Client: What is the target?

Consultant: It is a KIB1-4 beta-propeller domain-containing protein from Brassiceae, possibly just one domain of it.

Client: The target sequence is: MNIHEGFLSLLKLFMSLILNQPPKLCLRKPVLVRCSPLHHSNGYSSASLPQSQTLPLTIFCADPCRPHLVRAMVRRGGDMDALDYEMPSDFLEVTKMIGTSNGWITSLVDGIVQIREHPGKNPRQVRTIFLPPHVTLPLCQAQMATNVAMSSSSPLKEECAVAVKFLGPQLSICKPAQSNADREWINIRISNPCFFSSPVMYSEKEDMFRIVGSGGHLVGSWDLGKHKYTPKIQRLQFQNLPELSEAKRELLYSSNTSEHLVESRTTGETFMVKWYKRTAKTIYGIERMETKALMVFKIDGEGNAVYTQDIGDLCIFLTRSESFCLPASSVRHMRPNRVKLMDVDEITVIDLAAQKWN

My starting design, an 85-residue minibinder, is: DIVEEALKKLAKMVKKKKGSKSYFYSKEEKKEIKEILKEVAKDKKDKKLVQKILTQAILYFYYNLHDEEEVEILWQILDILDNID

This is the structural model for those sequences.
Amino acid sequence: MNIHEGFLSLLKLFMSLILNQPPKLCLRKPVLVRCSPLHHSNGYSSASLPQSQTLPLTIFCADPCRPHLVRAMVRRGGDMDALDYEMPSDFLEVTKMIGTSNGWITSLVDGIVQIREHPGKNPRQVRTIFLPPHVTLPLCQAQMATNVAMSSSSPLKEECAVAVKFLGPQLSICKPAQSNADREWINIRISNPCFFSSPVMYSEKEDMFRIVGSGGHLVGSWDLGKHKYTPKIQRLQFQNLPELSEAKRELLYSSNTSEHLVESRTTGETFMVKWYKRTAKTIYGIERMETKALMVFKIDGEGNAVYTQDIGDLCIFLTRSESFCLPASSVRHMRPNRVKLMDVDEITVIDLAAQKWN
Amino acid sequence: DIVEEALKKLAKMVKKKKGSKSYFYSKEEKKEIKEILKEVAKDKKDKKLVQKILTQAILYFYYNLHDEEEVEILWQILDILDNID
């Protein structure tokens, strides 16, 4: 049997058996979101940032569910845009967009991590960095990279470390600008399964890569100056939890939950966001994930995760792969004390002060 | 067909585990999964085909359905297949 001719038939069979119905292998049509060339931003983007420190171009998510196309949600300044990329056909089998940092796009092509500068105004002058292959992962497992984090604004900086998180869970760290052993992947198999699917972030304050575990009870931290280390584990205790009505309790317990760690560069505050979603159907019967609730916790220096509905003048941007915390004044069209959610099926803003649990 | 029969048996293992209180397979369940995969693993082409199918299923549940329990169940099966000599 030709492996390519039988693959889709067998995949469809397997998925239908697991789902008890034929899978809807959704190939999203290209949606070209025009980035209007506006000379007018709101007064916050230009006025609130130094000219030498422009906001990075960030892709919050990438969906490789289509042959030849990848959709990336991109932020620059205060605007969120959807950009569609046509990918070479060799991306169809093992290629995906992993994430972004500071205007650099990380993708996986045939098991090789590439870090590519977003083209901006001149696509012909795009710099691309090809990282070494992962020697400890089968090719199929290398495709399970879920996000990327970088320790500085550019992978071209000598000391920048790039961390890639894999399901399974594994953390892999490389210094792309090095020409010595530090350019090779350091592959860390994470023994505690609570870190299976949560994204890695870089804490500038702690100078460490950090992952919050499922449930939000543990944080693992990896020191950049020490390779192949067991992480430092911090236990979190929840404080100030709201009283939940029976309906709200049932809603939260029946929801799919993810945990996200985010750090504010301006205040040094660390927050954990618990993001609750449930499957919902459209009137056309298509299943999608819909946000049902958020909980934001401020993590203090003593290991307390304190529930809050007030993050002051800050706002949080949340995707599956990367999260930011910025002053609302630096972001066009954002009010303070909000979380903006960017997911495959959903773009919405939650007012933290307006949440009710009764 | 060897691959098709293995996939049918794996689907039963997935559905059974999804209905349980723990989404981590026991040592006994992992032995059962390894036995299902034994014949697939003997042929390099069949092994790669099943690896590819499991990978795409995992990505579908992760990105499209946000179903982390199903992802972890399927990943354990893929890991067993990857480590069969």

Where does it sit?

Consultant: Binder helices 1 and 3 lie against a hydrophobic helix near the target's N-terminus, including F7, L10, F14 and I18. Helices 3 and 4 also cover the target's M144, L167 and F196. The structures are modelled, so every binding effect is a prediction, not a measurement.

Client: In the model, do the binder edits A11S, Q51R, L59I and Y62L tighten or loosen the complex?

Consultant: They loosen the modelled complex. Binder Y62 spans the target's T146 and L167, whereas leucine reaches only L167, and the pose shifts. Binder I59 picks up target M144, S11 keeps alanine's contacts, and R51 finds no steady partner. Losing the broad ring may be the cost, though no edit is isolated. The starting sequence remains the working design.

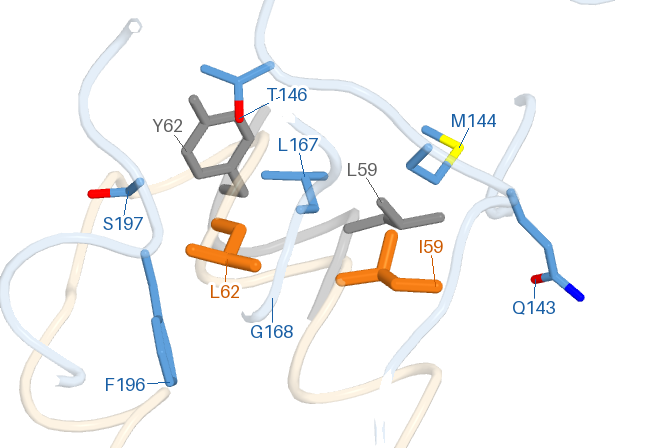
Y62L and L59I near target M144, T146 and L167, with old side chains gray, new ones orange and target residues blue. Throughout, dashed lines are the polar contacts of just the one model drawn; the discussion ignores those that don't recur across predictions.

Client: Do V14R and E72Q reduce binding?

Consultant: No, predicted binding increases, and both enter the working design. Binder R14 keeps valine's contact with target I18 and adds a hydrogen bond to its backbone, although binder K15 loses its hold nearby. Binder Q72 rests on target F196 as glutamate did; a neutral amide may suit that aromatic surface better.

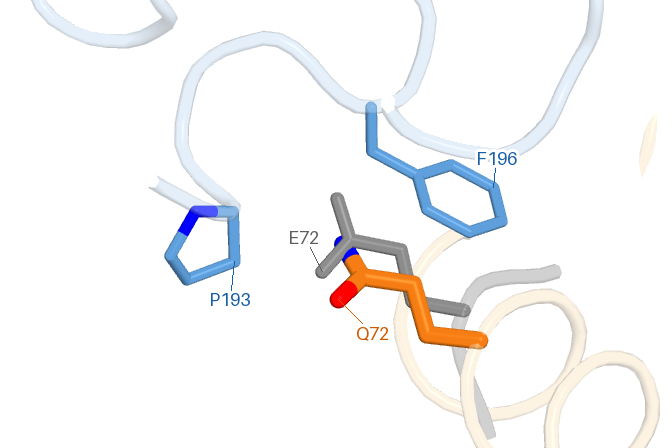
E72Q beside target P193 and F196.

Client: After Y62S and L78F, does binding go down?

Consultant: Yes, it is predicted to fall sharply, so neither is kept. Serine at binder position 62 loses target T146 and only grazes L167. Binder F78 loses leucine's contact with target C140, the pose moves, and helix 3 slips off target M144. One side chain is plausibly too small and the other too bulky.

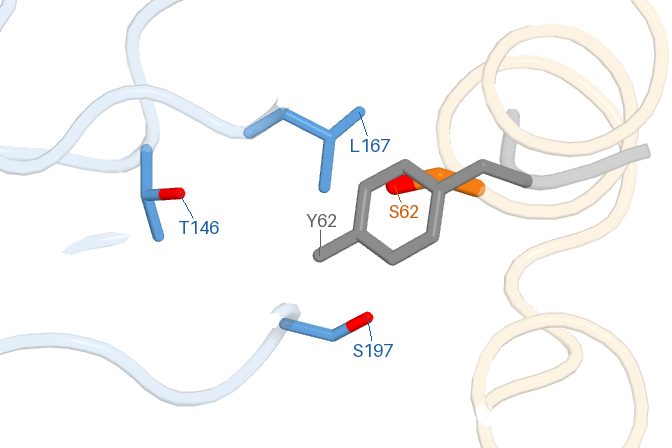
Y62S with target T146, L167 and S197.

Client: Does the design with L7I and N64F outperform the working design?

Consultant: No, they perform alike in the predictions, and the working design stands. Binder I7 keeps the target's L10 and F14 and adds L13, a conservative exchange on a greasy surface. Binder N64 hardly meets the target, and phenylalanine there makes no lasting contact.

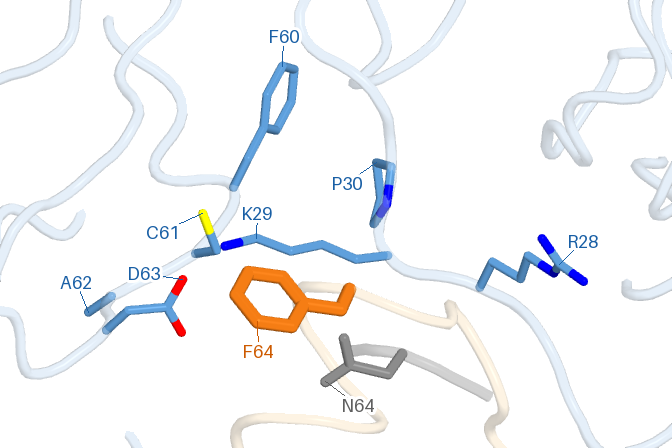
N64F near target R28, K29 and P30.

Client: Would Y63L and Q72E make a stronger or weaker candidate?

Consultant: Weaker, the model suggests, so both are dropped. Binder Y63 touches target L32 and hydrogen-bonds to K96; leucine has no hydroxyl and contacts target P30 instead. Binder E72 still meets target F196 but restores the charge. This fits a preference for glutamine, though the missing tyrosine could also explain it.

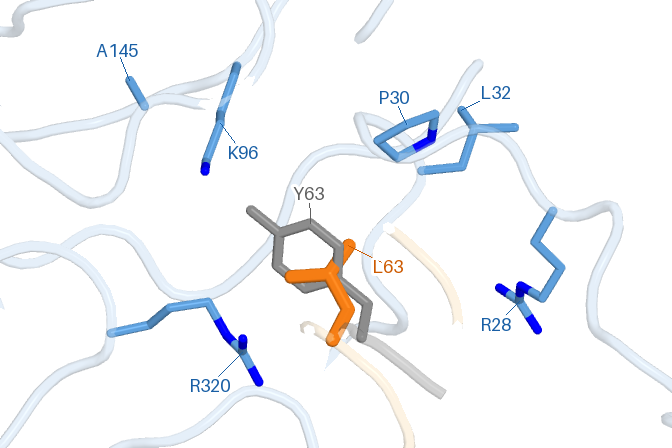
Y63L among target P30, L32 and K96.

Client: Do K15H, T55W, N64M and D79Y tighten or loosen the complex?

Consultant: They loosen it greatly in the model and are discarded. Binder D79 has a salt bridge with target R189 and a hydrogen bond to Q141, and tyrosine loses both. The others gain contacts: binder H15 with target L17 and I18, W55 with target Q141 and Q143, and M64 with target P67. Yet the pose shifts and binder I58 leaves target M144. The lost charge pair and crowding by tryptophan are both plausible causes.

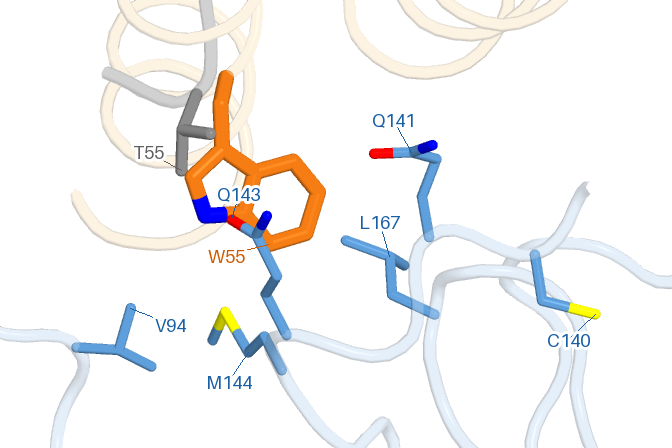
T55W beside target Q141, Q143 and M144.

Client: Do G19A, Q56E, E68N and D82N reduce binding?

Consultant: No, computed binding rises, and all four carry forward. Binder N68 hydrogen-bonds to the backbone of target T257, replacing glutamate's bond to S197. Binder E56 loses glutamine's contacts with target F7, L11 and L92, while N82 keeps target P138 but loses Q141. The contacts do not readily explain the gain. Binder A19, away from the target, may steady helix 1, since alanine favors helices more than glycine does.

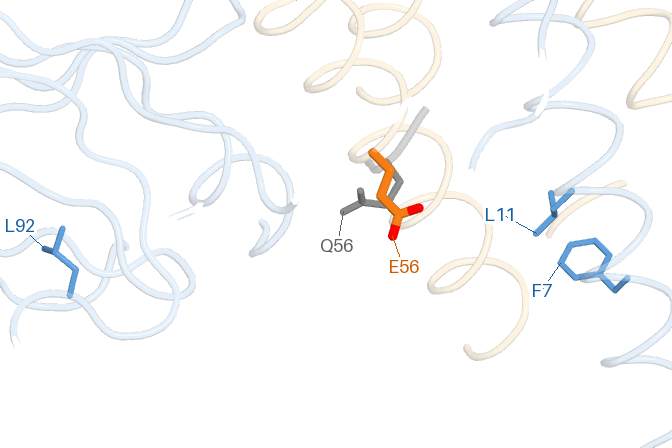
Q56E with target F7, L11 and L92.

Client: With K15R and L54F, does binding drop?

Consultant: No, it is predicted to go up instead, and both join the working design. Binder K15 has no steady partner by now, while arginine hydrogen-bonds to the backbone of target L17. Binder L54 only brushes target F14, but phenylalanine packs against it. Longer reach and a better-filled gap could each contribute.

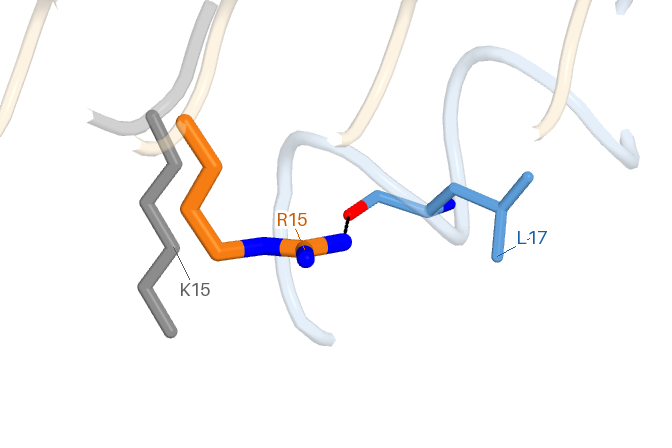
K15R beside target L17.

Client: Does adding L59F and N64Y beat the working design?

Consultant: No, that design is expected to underperform, so it is set aside. Binder F59 meets target M144 just as leucine does, and Y64 turns asparagine's glancing contacts into packing on target M289 and V344. However, binder I58 loses target L167, and H66 loses its hydrogen bond to target R320. The added rings may disturb their neighbors.

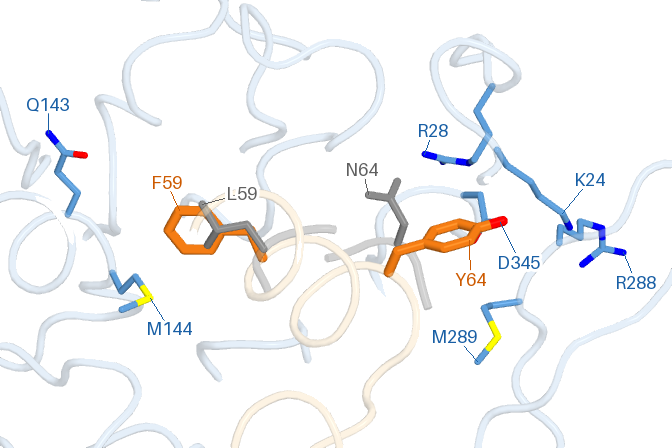
N64Y and L59F near target R28, M144 and M289.

Client: Is a design with I58Q and W75E a stronger or weaker candidate?

Consultant: Far weaker by prediction, and neither edit stays. Binder I58 sits on the target's M144 and L167, and glutamine holds neither. Binder W75 covers target M144, G168 and P169 and hydrogen-bonds to Q141 and the L167 backbone. Glutamate touches target G168, P169 and F196 but loses those bonds and M144, and the pose changes. Polar replacements probably leave this hydrophobic patch poorly covered.

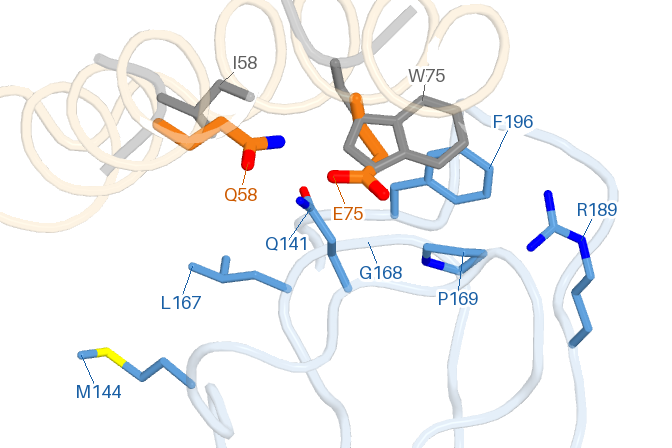
W75E and I58Q around target Q141, M144, L167, G168 and P169.

Client: What about V3E, K52F and N82M: tighter or looser?

Consultant: Looser in the model, so the working design stands. Binder E3 still meets target L10, F52 still meets target F7, and M82 adds target C140 to P138. Elsewhere, binder R15 loses its backbone bond and I58 loses target L167. A charge against the target's leucine may be unfavorable, but the cause is unclear.

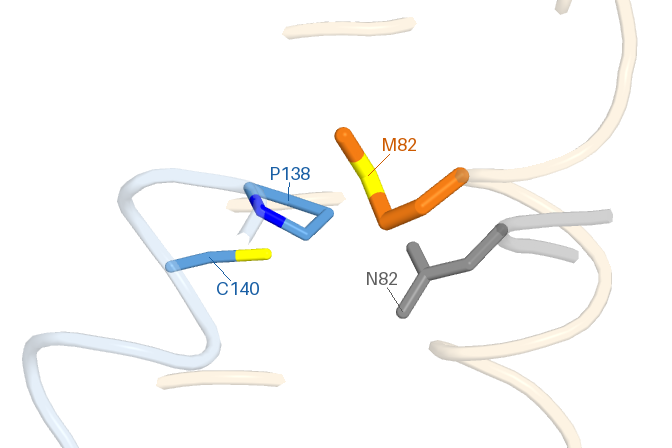
N82M with target P138 and C140.

Client: Do L7R and A57D reduce binding?

Consultant: Yes, predicted binding drops steeply, and both are rejected. Binder L7 lies on target L10 and F14, and A57 also lies on F14. Neither charged replacement keeps a steady contact, and the pose shifts as helix 1 loses further contacts. With isoleucine tolerated at binder position 7, this face appears to need nonpolar partners.

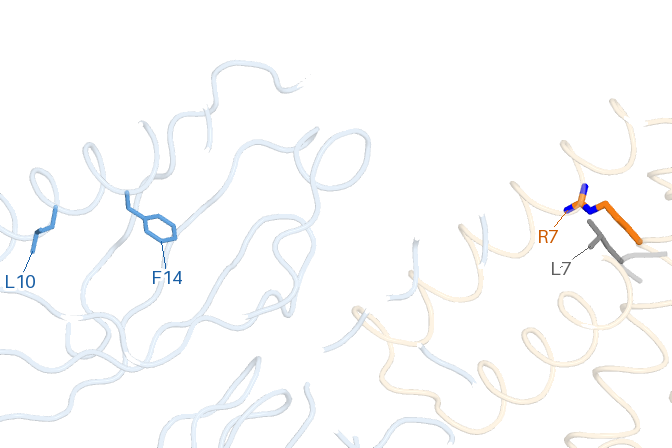
L7R beside target L10 and F14.

Client: After K8R, R14V and E70M, does binding fall?

Consultant: No, it rises in the predictions, and all three are kept. Binder K8 only skims target L17, whereas arginine rests on L13. Binder V14 gives up the backbone bond to target I18 but still packs there, now joined by R15. That bond therefore looks dispensable in this setting. Binder position 70 has no steady target contact either way.

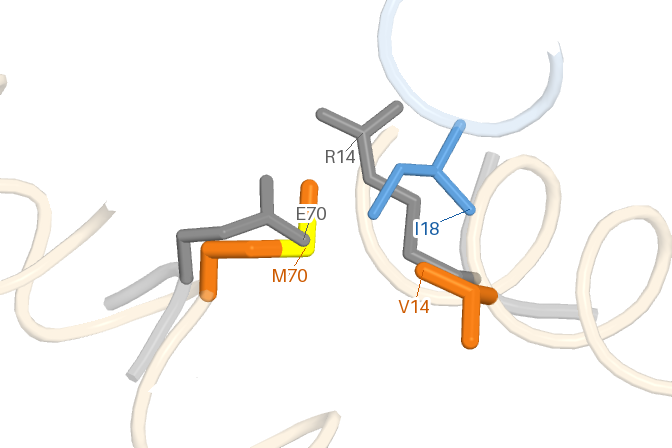
R14V and E70M, shown with target I18.

Client: Which design is best overall?

Consultant: This last one, with a confidently modelled interface and far better predicted binding than the start. It carries K8R, K15R, G19A, L54F, Q56E, E68N, E70M, E72Q and D82N.

Its sequence is: DIVEEALRKLAKMVRKKKASKSYFYSKEEKKEIKEILKEVAKDKKDKKLVQKIFTEAILYFYYNLHDNEMVQILWQILDILNNID

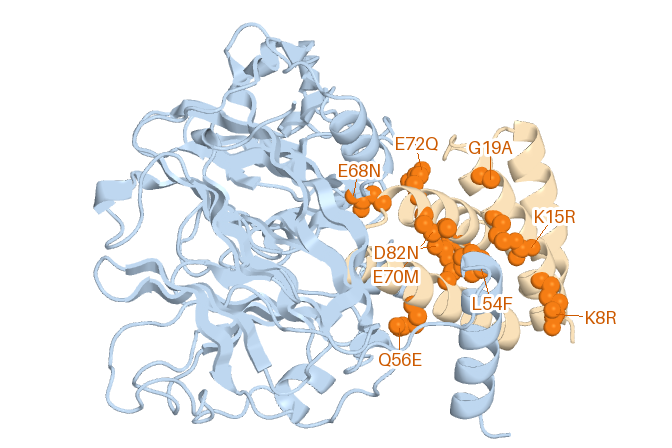
The final complex, with the target pale blue, the binder pale orange and side chains that differ from the start as orange spheres.

Client: So what does this target want from a binder?

Consultant: The predictions favor nonpolar cover for the target's N-terminal helix, from binder L7 or I7, I53, F54, A57 and F61, with R15 bonding to the backbone at its end. Around target M144 and L167, they favor hydrophobic I58 and L78 and the broad rings of Y62 and W75. Among more polar contacts, they favor binder Y63 near target K96, N68 at the target's T257 backbone, neutral Q72 on target F196 and acidic D79 facing target R189.

They disfavor charges at binder positions 7 and 57, polar replacements for I58 and W75, shrinking Y62, and extra bulk at 55, 59 or 78. Because the edits come in groups, each single-position preference is an inference.